# Designing a minibinder for a CheX-like domain protein

The target is a chemotaxis phosphatase CheX-like domain-containing protein from Eubacteriales.

Target sequence: MIEKEKQQVLSIFDEAIYKVSHKLLRIELRKMTDANGWKPDETKEYYRGVIHMHGYLNATLIYYFPEELYDYIVRTMNCGSLPSEDERQLYIGEFINITCGHAISRLNDMLGKSTRITVPHLYARSDILEEIPEENRMVLPYQSEKGVLHVIACSD

Starting binder sequence: MSKEEKFKELVRKVAEIRRRGIKKGDEEFFKSLFSRLNKLKEKAKKDKELDRMIGFLIRLLEVGKDLFDEEAQEELKEIIEEAKELLK

The two are predicted to dock like this:
Amino acid sequence: MIEKEKQQVLSIFDEAIYKVSHKLLRIELRKMTDANGWKPDETKEYYRGVIHMHGYLNATLIYYFPEELYDYIVRTMNCGSLPSEDERQLYIGEFINITCGHAISRLNDMLGKSTRITVPHLYARSDILEEIPEENRMVLPYQSEKGVLHVIACSD
Amino acid sequence: MSKEEKFKELVRKVAEIRRRGIKKGDEEFFKSLFSRLNKLKEKAKKDKELDRMIGFLIRLLEVGKDLFDEEAQEELKEIIEEAKELLK
Repeated sequence: MIEKEKQQVLSIFDEAIYKVSHKLLRIELRKMTDANGWKPDETKEYYRGVIHMHGYLNATLIYYFPEELYDYIVRTMNCGSLPSEDERQLYIGEFINITCGHAISRLNDMLGKSTRITVPHLYARSDILEEIPEENRMVLPYQSEKGVLHVIACSD
Repeated sequence: MSKEEKFKELVRKVAEIRRRGIKKGDEEFFKSLFSRLNKLKEKAKKDKELDRMIGFLIRLLEVGKDLFDEEAQEELKEIIEEAKELLK
């Protein structure tokens, strides 16, 4: 991938995260400028979801939600009340789906190429994920008043 | 079923419909869909909770309008008819 194209992809994804969070949830998730090297804290449990891109772009995206942001998203989508476990998974999956899908739809138009996304998969907080080597990953941190959403992008 | 519970059901239905893939929607269909939804929102203006709920539904459909396949148009029409029940 050409470096200029990579920057376009990242910019469109950053915009999608911001636009969706702002328009749908009335919260701002803004790309951080100095967050290289973040790693999940092994002593913490995270709310995690995974979505895959395949076609022209091939990558796995892992969303790590801080608890306060996760709680805010699911409650906002559920009229303010705490949803059941299955409903929480549906709402978080919807957030992941819309942010990634919004970005990919725009990228497909801009590049004249086809990339598809999978249905998001949500992990139980205690599930163990295999560690991804640093050379194969990129950390995308998004600051909000409810904490930092980290999206780890792994080239396939 | 309360209005709140019906609204939650509509939000979940939209999420389920949208899981089927990325496709650019029919521009005229979505233009008509949002026109109808905005009319419903105008009718709901005097009820703060209904105004908020319909507003959220509009935003939910709008931010992800490109994530609906061709079969979704009939399902979205059904969602609009169900949203009309919230005005009773």

All structures and changes in binding described here are computed predictions, not measurements.

## Ala15Trp

Ala15, in the binder's first helix, rests against the target's Leu90 and Glu94. What happens when it becomes tryptophan?

The mutation is predicted to be strongly deleterious, so the starting design remains the reference. Trp15 reaches the target's Met77, Tyr91, Glu94 and Ile98 and hydrogen-bonds to the Met77 backbone. However, the binder shifts, and its Glu4, Lys8 and Arg12 lose contacts. The ring is probably too bulky to fit without displacing the helix.

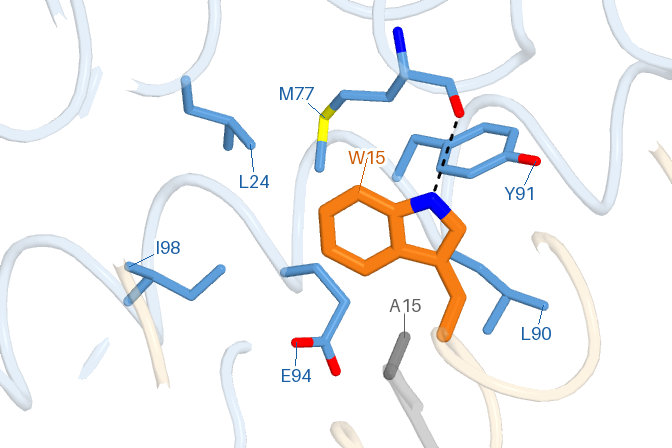
Ala15Trp near target Leu24, Met77, Leu90, Tyr91, Glu94 and Ile98, with the old side chain gray, the new one orange and target residues blue. The close-ups each come from a single predicted structure, whose polar contacts are dashed; the text follows the consensus of the predictions, so the two can differ.

## Ala15Ile

How does isoleucine fare in place of the same alanine, against target Leu90 and Glu94?

It is predicted to improve binding, and this mutant becomes the reference. Ile15 keeps both contacts and adds the target's Tyr91. A medium-sized hydrophobic side chain seems to fill space that alanine leaves empty, without forcing the binder to move.

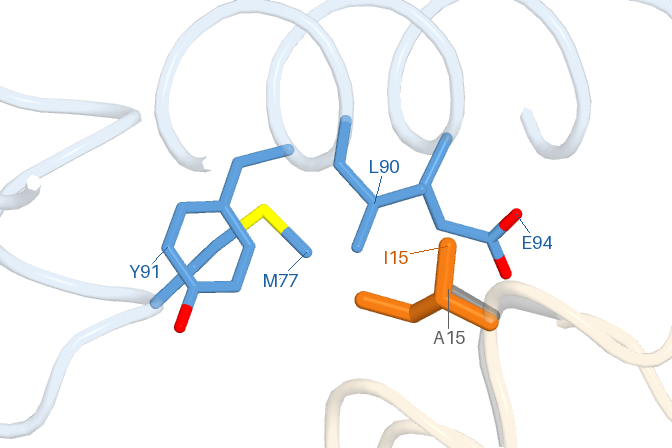
Ala15Ile with target Met77, Leu90, Tyr91 and Glu94.

## Arg52Lys

Arg52, in the binder's third helix, only grazes the target's Cys79. What does a change to lysine do?

The prediction is that it impairs binding, and it is dropped. Lys52 has no lasting contact with the target, and the binder's Lys8 also loses touch with Cys79. Packing around that cysteine may loosen, though such small changes explain the result poorly.

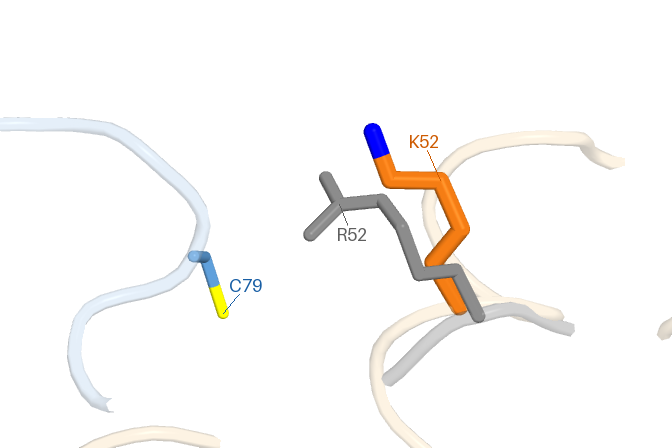
Arg52Lys beside target Cys79.

## Glu62Gln

The binder's Glu62, also in the third helix, lies against the target's Lys23 and forms a salt bridge with it. What if glutamine takes its place?

This mutation is predicted to be neutral, and the reference is unchanged. Gln62 still touches Lys23, but without the charge pairing. The bridge apparently contributes little, as is common where water competes for charged groups.

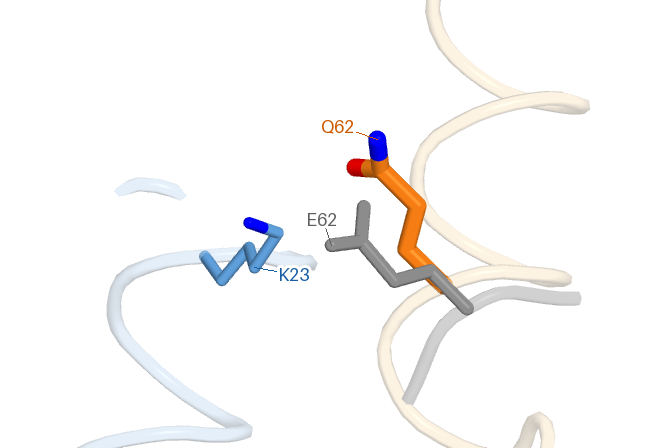
Glu62Gln beside target Lys23.

## Arg59Glu

Arg59, in the third helix, hydrogen-bonds to the backbone of target Lys23 and Leu24, and lies against the target's similarly charged Arg26. How does the binder respond to glutamate here?

The charge reversal is predicted to be severely damaging and is not kept. Glu59 forms a salt bridge with Lys23, but the backbone hydrogen bonds vanish and the binder shifts. Its Leu60 leaves target Glu94, and its Val63 leaves target Leu24. Arginine probably anchors this helix by donating hydrogen bonds to backbone carbonyls, which glutamate cannot do.

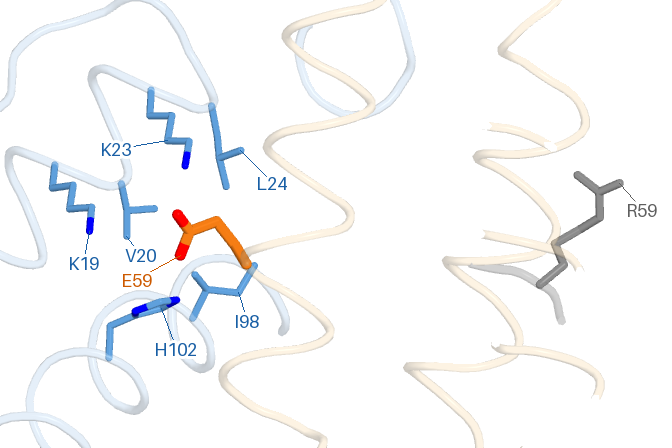
Arg59Glu, with the old binder overlaid on the new pose, near target Lys19, Val20, Lys23, Leu24, Ile98 and His102.

## Arg19Gln

In the reference, Arg19 of the first helix just brushes the target's Glu94 and Asn97. What is the effect of glutamine?

A deleterious effect is predicted, so arginine stays. Gln19 gains a hydrogen bond to the backbone of target Leu90, but the adjoining binder loop suffers: Ile22 loses target Ile104 and Ile117, and Lys24 loses its salt bridge to target Asp109. Those losses likely outweigh the new bond.

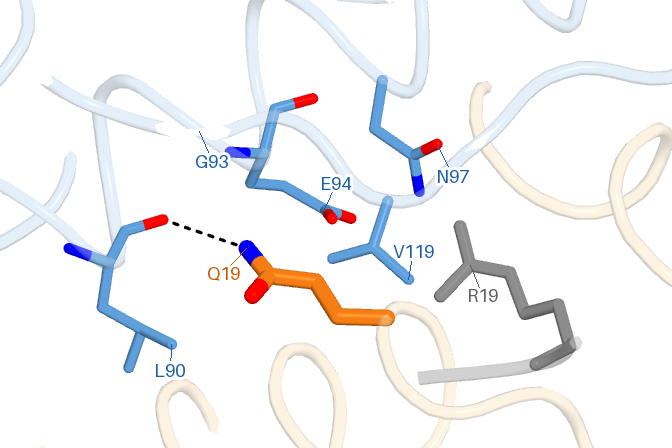
Arg19Gln, with the old binder overlaid on the new pose, near target Leu90, Gly93, Glu94, Asn97 and Val119.

## Glu16Gln

Glu16, in the first helix, makes only glancing contact with the target's Leu90. What follows from swapping it for glutamine?

The swap is predicted to be beneficial and joins Ala15Ile in the reference. Gln16 touches Leu90 just as lightly, so the contacts do not explain the gain. Removing a negative charge may help near a target helix that carries Glu87 and Glu94.

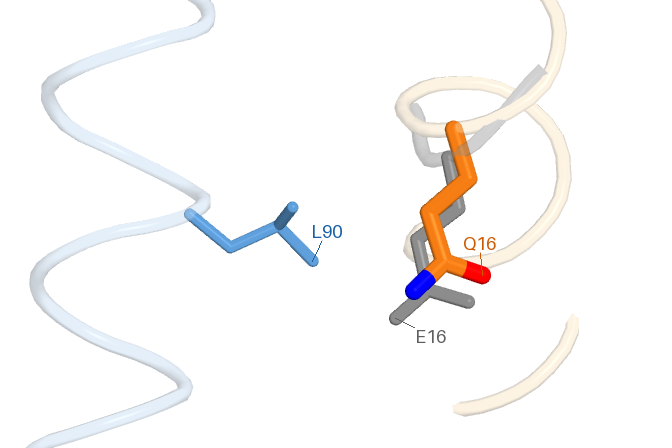
Glu16Gln beside target Leu90.

## Arg18His

The first helix's Arg18 lies against the target's Glu94 and Ile98, with a salt bridge to Glu94. How does histidine compare?

Histidine is predicted to be advantageous, and the reference now carries Ala15Ile, Glu16Gln and Arg18His. His18 packs against Glu94 and hydrogen-bonds to it, and also makes a backbone hydrogen bond with target Asn97. Elsewhere, binder Phe7 gains contact with target Cys79, while binder Arg12 loses contacts with target Glu87 and Tyr91. The compact ring may seat the helix better while still giving Glu94 a polar partner.

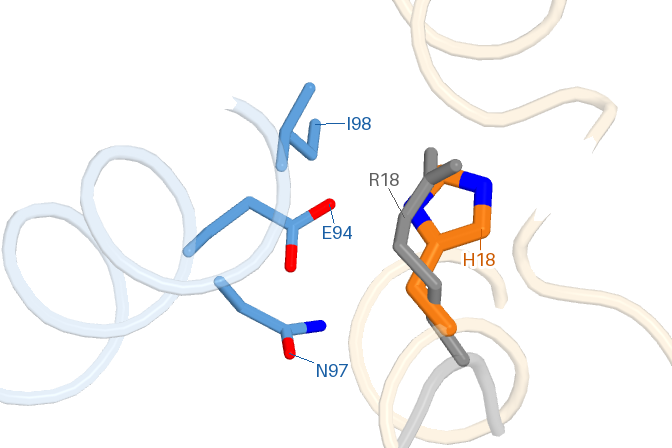
Arg18His with target Glu94, Asn97 and Ile98.

## Lys13Arg

Lys13 belongs to the first helix and has no consistent contact with the target. Does arginine there change anything?

The predicted effect is neutral, and the reference stands. Arg13 does not engage the target either, so exchanging one positive side chain for another presumably goes unnoticed at the interface.

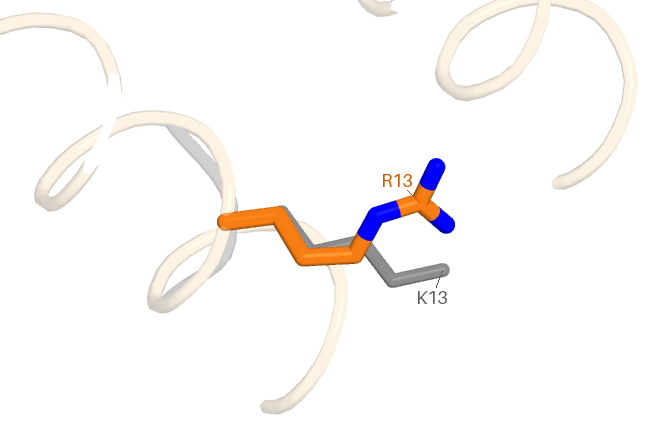
Lys13Arg, with no target residue near enough to be drawn.

## Phe7Gln

Phe7, early in the first helix, sits against the target's Cys79. What happens with glutamine instead?

This mutant is predicted to impair binding and is set aside. Gln7 makes no steady contact, and the binder's Glu4 and Met53 also come away from Cys79. The aromatic ring probably holds together a small cluster around the cysteine.

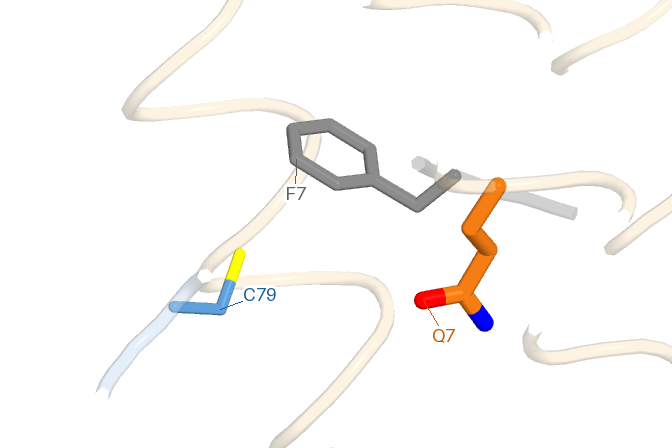
Phe7Gln beside target Cys79.

## Phe7Met

And if the same Phe7, against target Cys79, becomes methionine?

Methionine is predicted to be damaging too, so phenylalanine is retained. Neither Met7 nor binder Glu4 keeps contact with Cys79, although binder Arg12 regains the target's Glu87 and Tyr91. Since both polar and nonpolar replacements fall short, the ring's size and shape seem to matter beyond hydrophobicity alone.

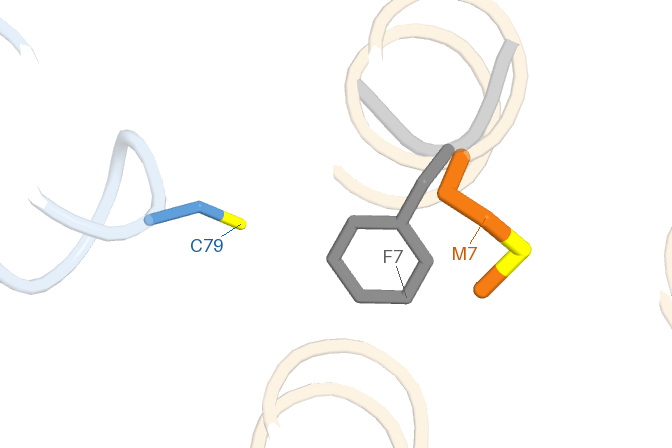
Phe7Met beside target Cys79.

## Ile15Asn

The binder's Ile15 nestles against target Leu90, Tyr91 and Glu94. How does asparagine do there?

It is predicted to impair binding greatly, and isoleucine stays. Asn15 touches only Glu94. Binder Arg19 gains a hydrogen bond to the backbone of target Leu90, while binder Leu67 loses target Asn97. A polar amide probably suits the Leu90 and Tyr91 surface poorly. Together with alanine and tryptophan, this points to a site that prefers a nonpolar side chain of moderate size.

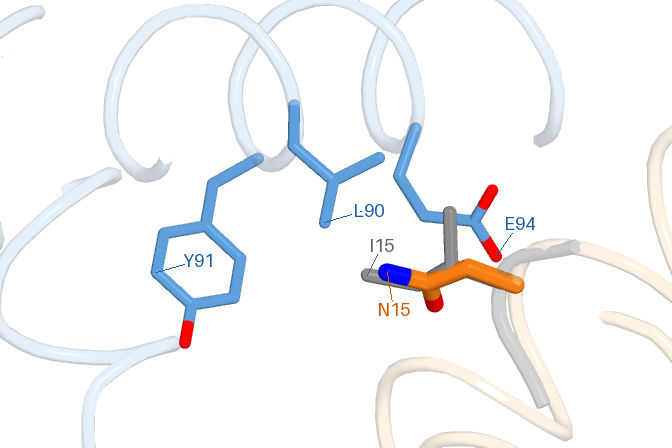
Ile15Asn with target Leu90, Tyr91 and Glu94.

## Arg52Asn

In the current reference, the binder's Arg52 touches target Cys79 and hydrogen-bonds to its backbone. What does asparagine do in its place?

The mutation is predicted to be tolerated, with no real gain, and is not adopted. Asn52 has no stable contact with the target, so the hydrogen bond looks dispensable. Lysine lost contact too, yet fared worse. That difference may reflect its accompanying loss at binder Lys8, or the earlier reference in which it was tried.

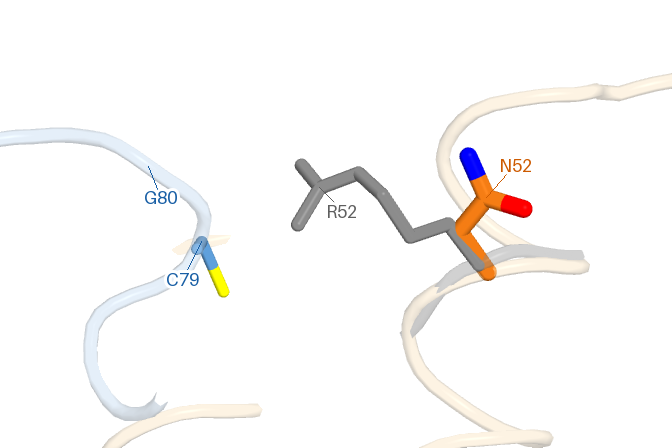
Arg52Asn near target Cys79 and Gly80.

## Asp66Gln

Asp66, in a binder loop after the third helix, touches the target's Ser105 and hydrogen-bonds to it. What comes of changing it to glutamine?

A neutral result is predicted, leaving the reference as it is. Gln66 stays against Ser105 without the hydrogen bond, which suggests that neither the bond nor the charge is essential.

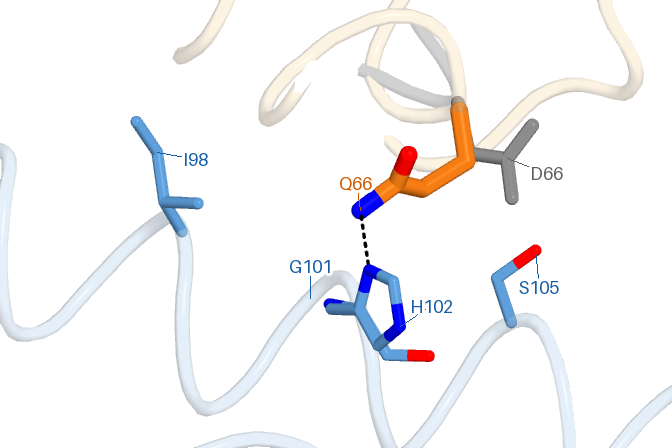
Asp66Gln with target Ile98, Gly101, His102 and Ser105.

## Glu62Leu

What if the binder's Glu62, still touching and salt-bridged to target Lys23, becomes leucine?

Leucine is predicted to be tolerated but brings no advantage, so glutamate remains. Leu62 makes no lasting contact, and binder Val63 also loses Lys23. As with glutamine, the pairing with this lysine appears to matter little.

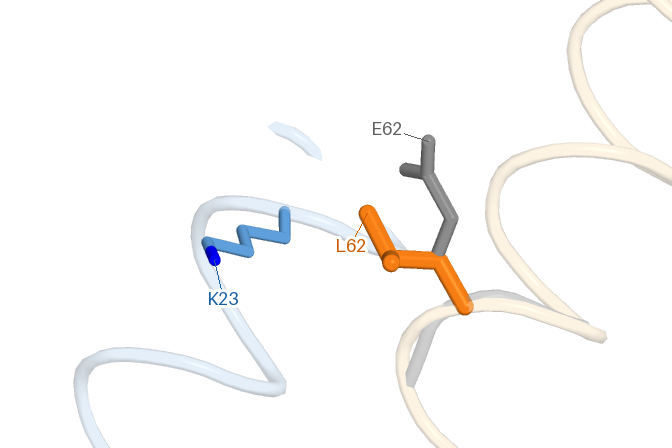
Glu62Leu beside target Lys23.

## The resulting design

The best design carries Ala15Ile, Glu16Gln and Arg18His, all in the first helix. It is predicted to bind far better than the starting design, and its interface is modelled with confidence.

Final binder sequence: MSKEEKFKELVRKVIQIHRRGIKKGDEEFFKSLFSRLNKLKEKAKKDKELDRMIGFLIRLLEVGKDLFDEEAQEELKEIIEEAKELLK

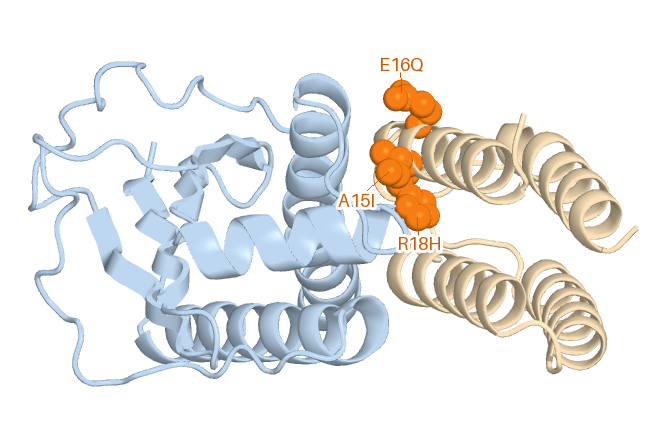
The whole final complex, with the target pale blue, the binder pale orange and the side chains that differ from the start as orange spheres.

## What does this target want from a binder?

Along the binder's first helix, the predictions favor a medium-sized hydrophobic residue at position 15, against target Leu90, Tyr91 and Glu94. They also favor glutamine over glutamate at 16, histidine facing target Glu94 at 18, and phenylalanine at 7 against target Cys79. Arginine is preferred to glutamine at 19, apparently because it helps keep the loop bearing binder Ile22 and Lys24 on the target.

In the third helix, they favor Arg59, which bonds to the backbone of target Lys23 and Leu24. Binder Phe56, Leu60, Val63 and Leu67 provide hydrophobic packing over a surface that includes target Leu24, Met77 and Ile98, though none was mutated. Binder positions 13, 62 and 66 accept the substitutions tried, and 52 accepts asparagine.

The predictions argue against very bulky or polar residues at 15, a negative charge at 59, losing the ring at 7, and lysine at 52. A new hydrogen bond or salt bridge is not expected to pay off if it unseats the packing around it.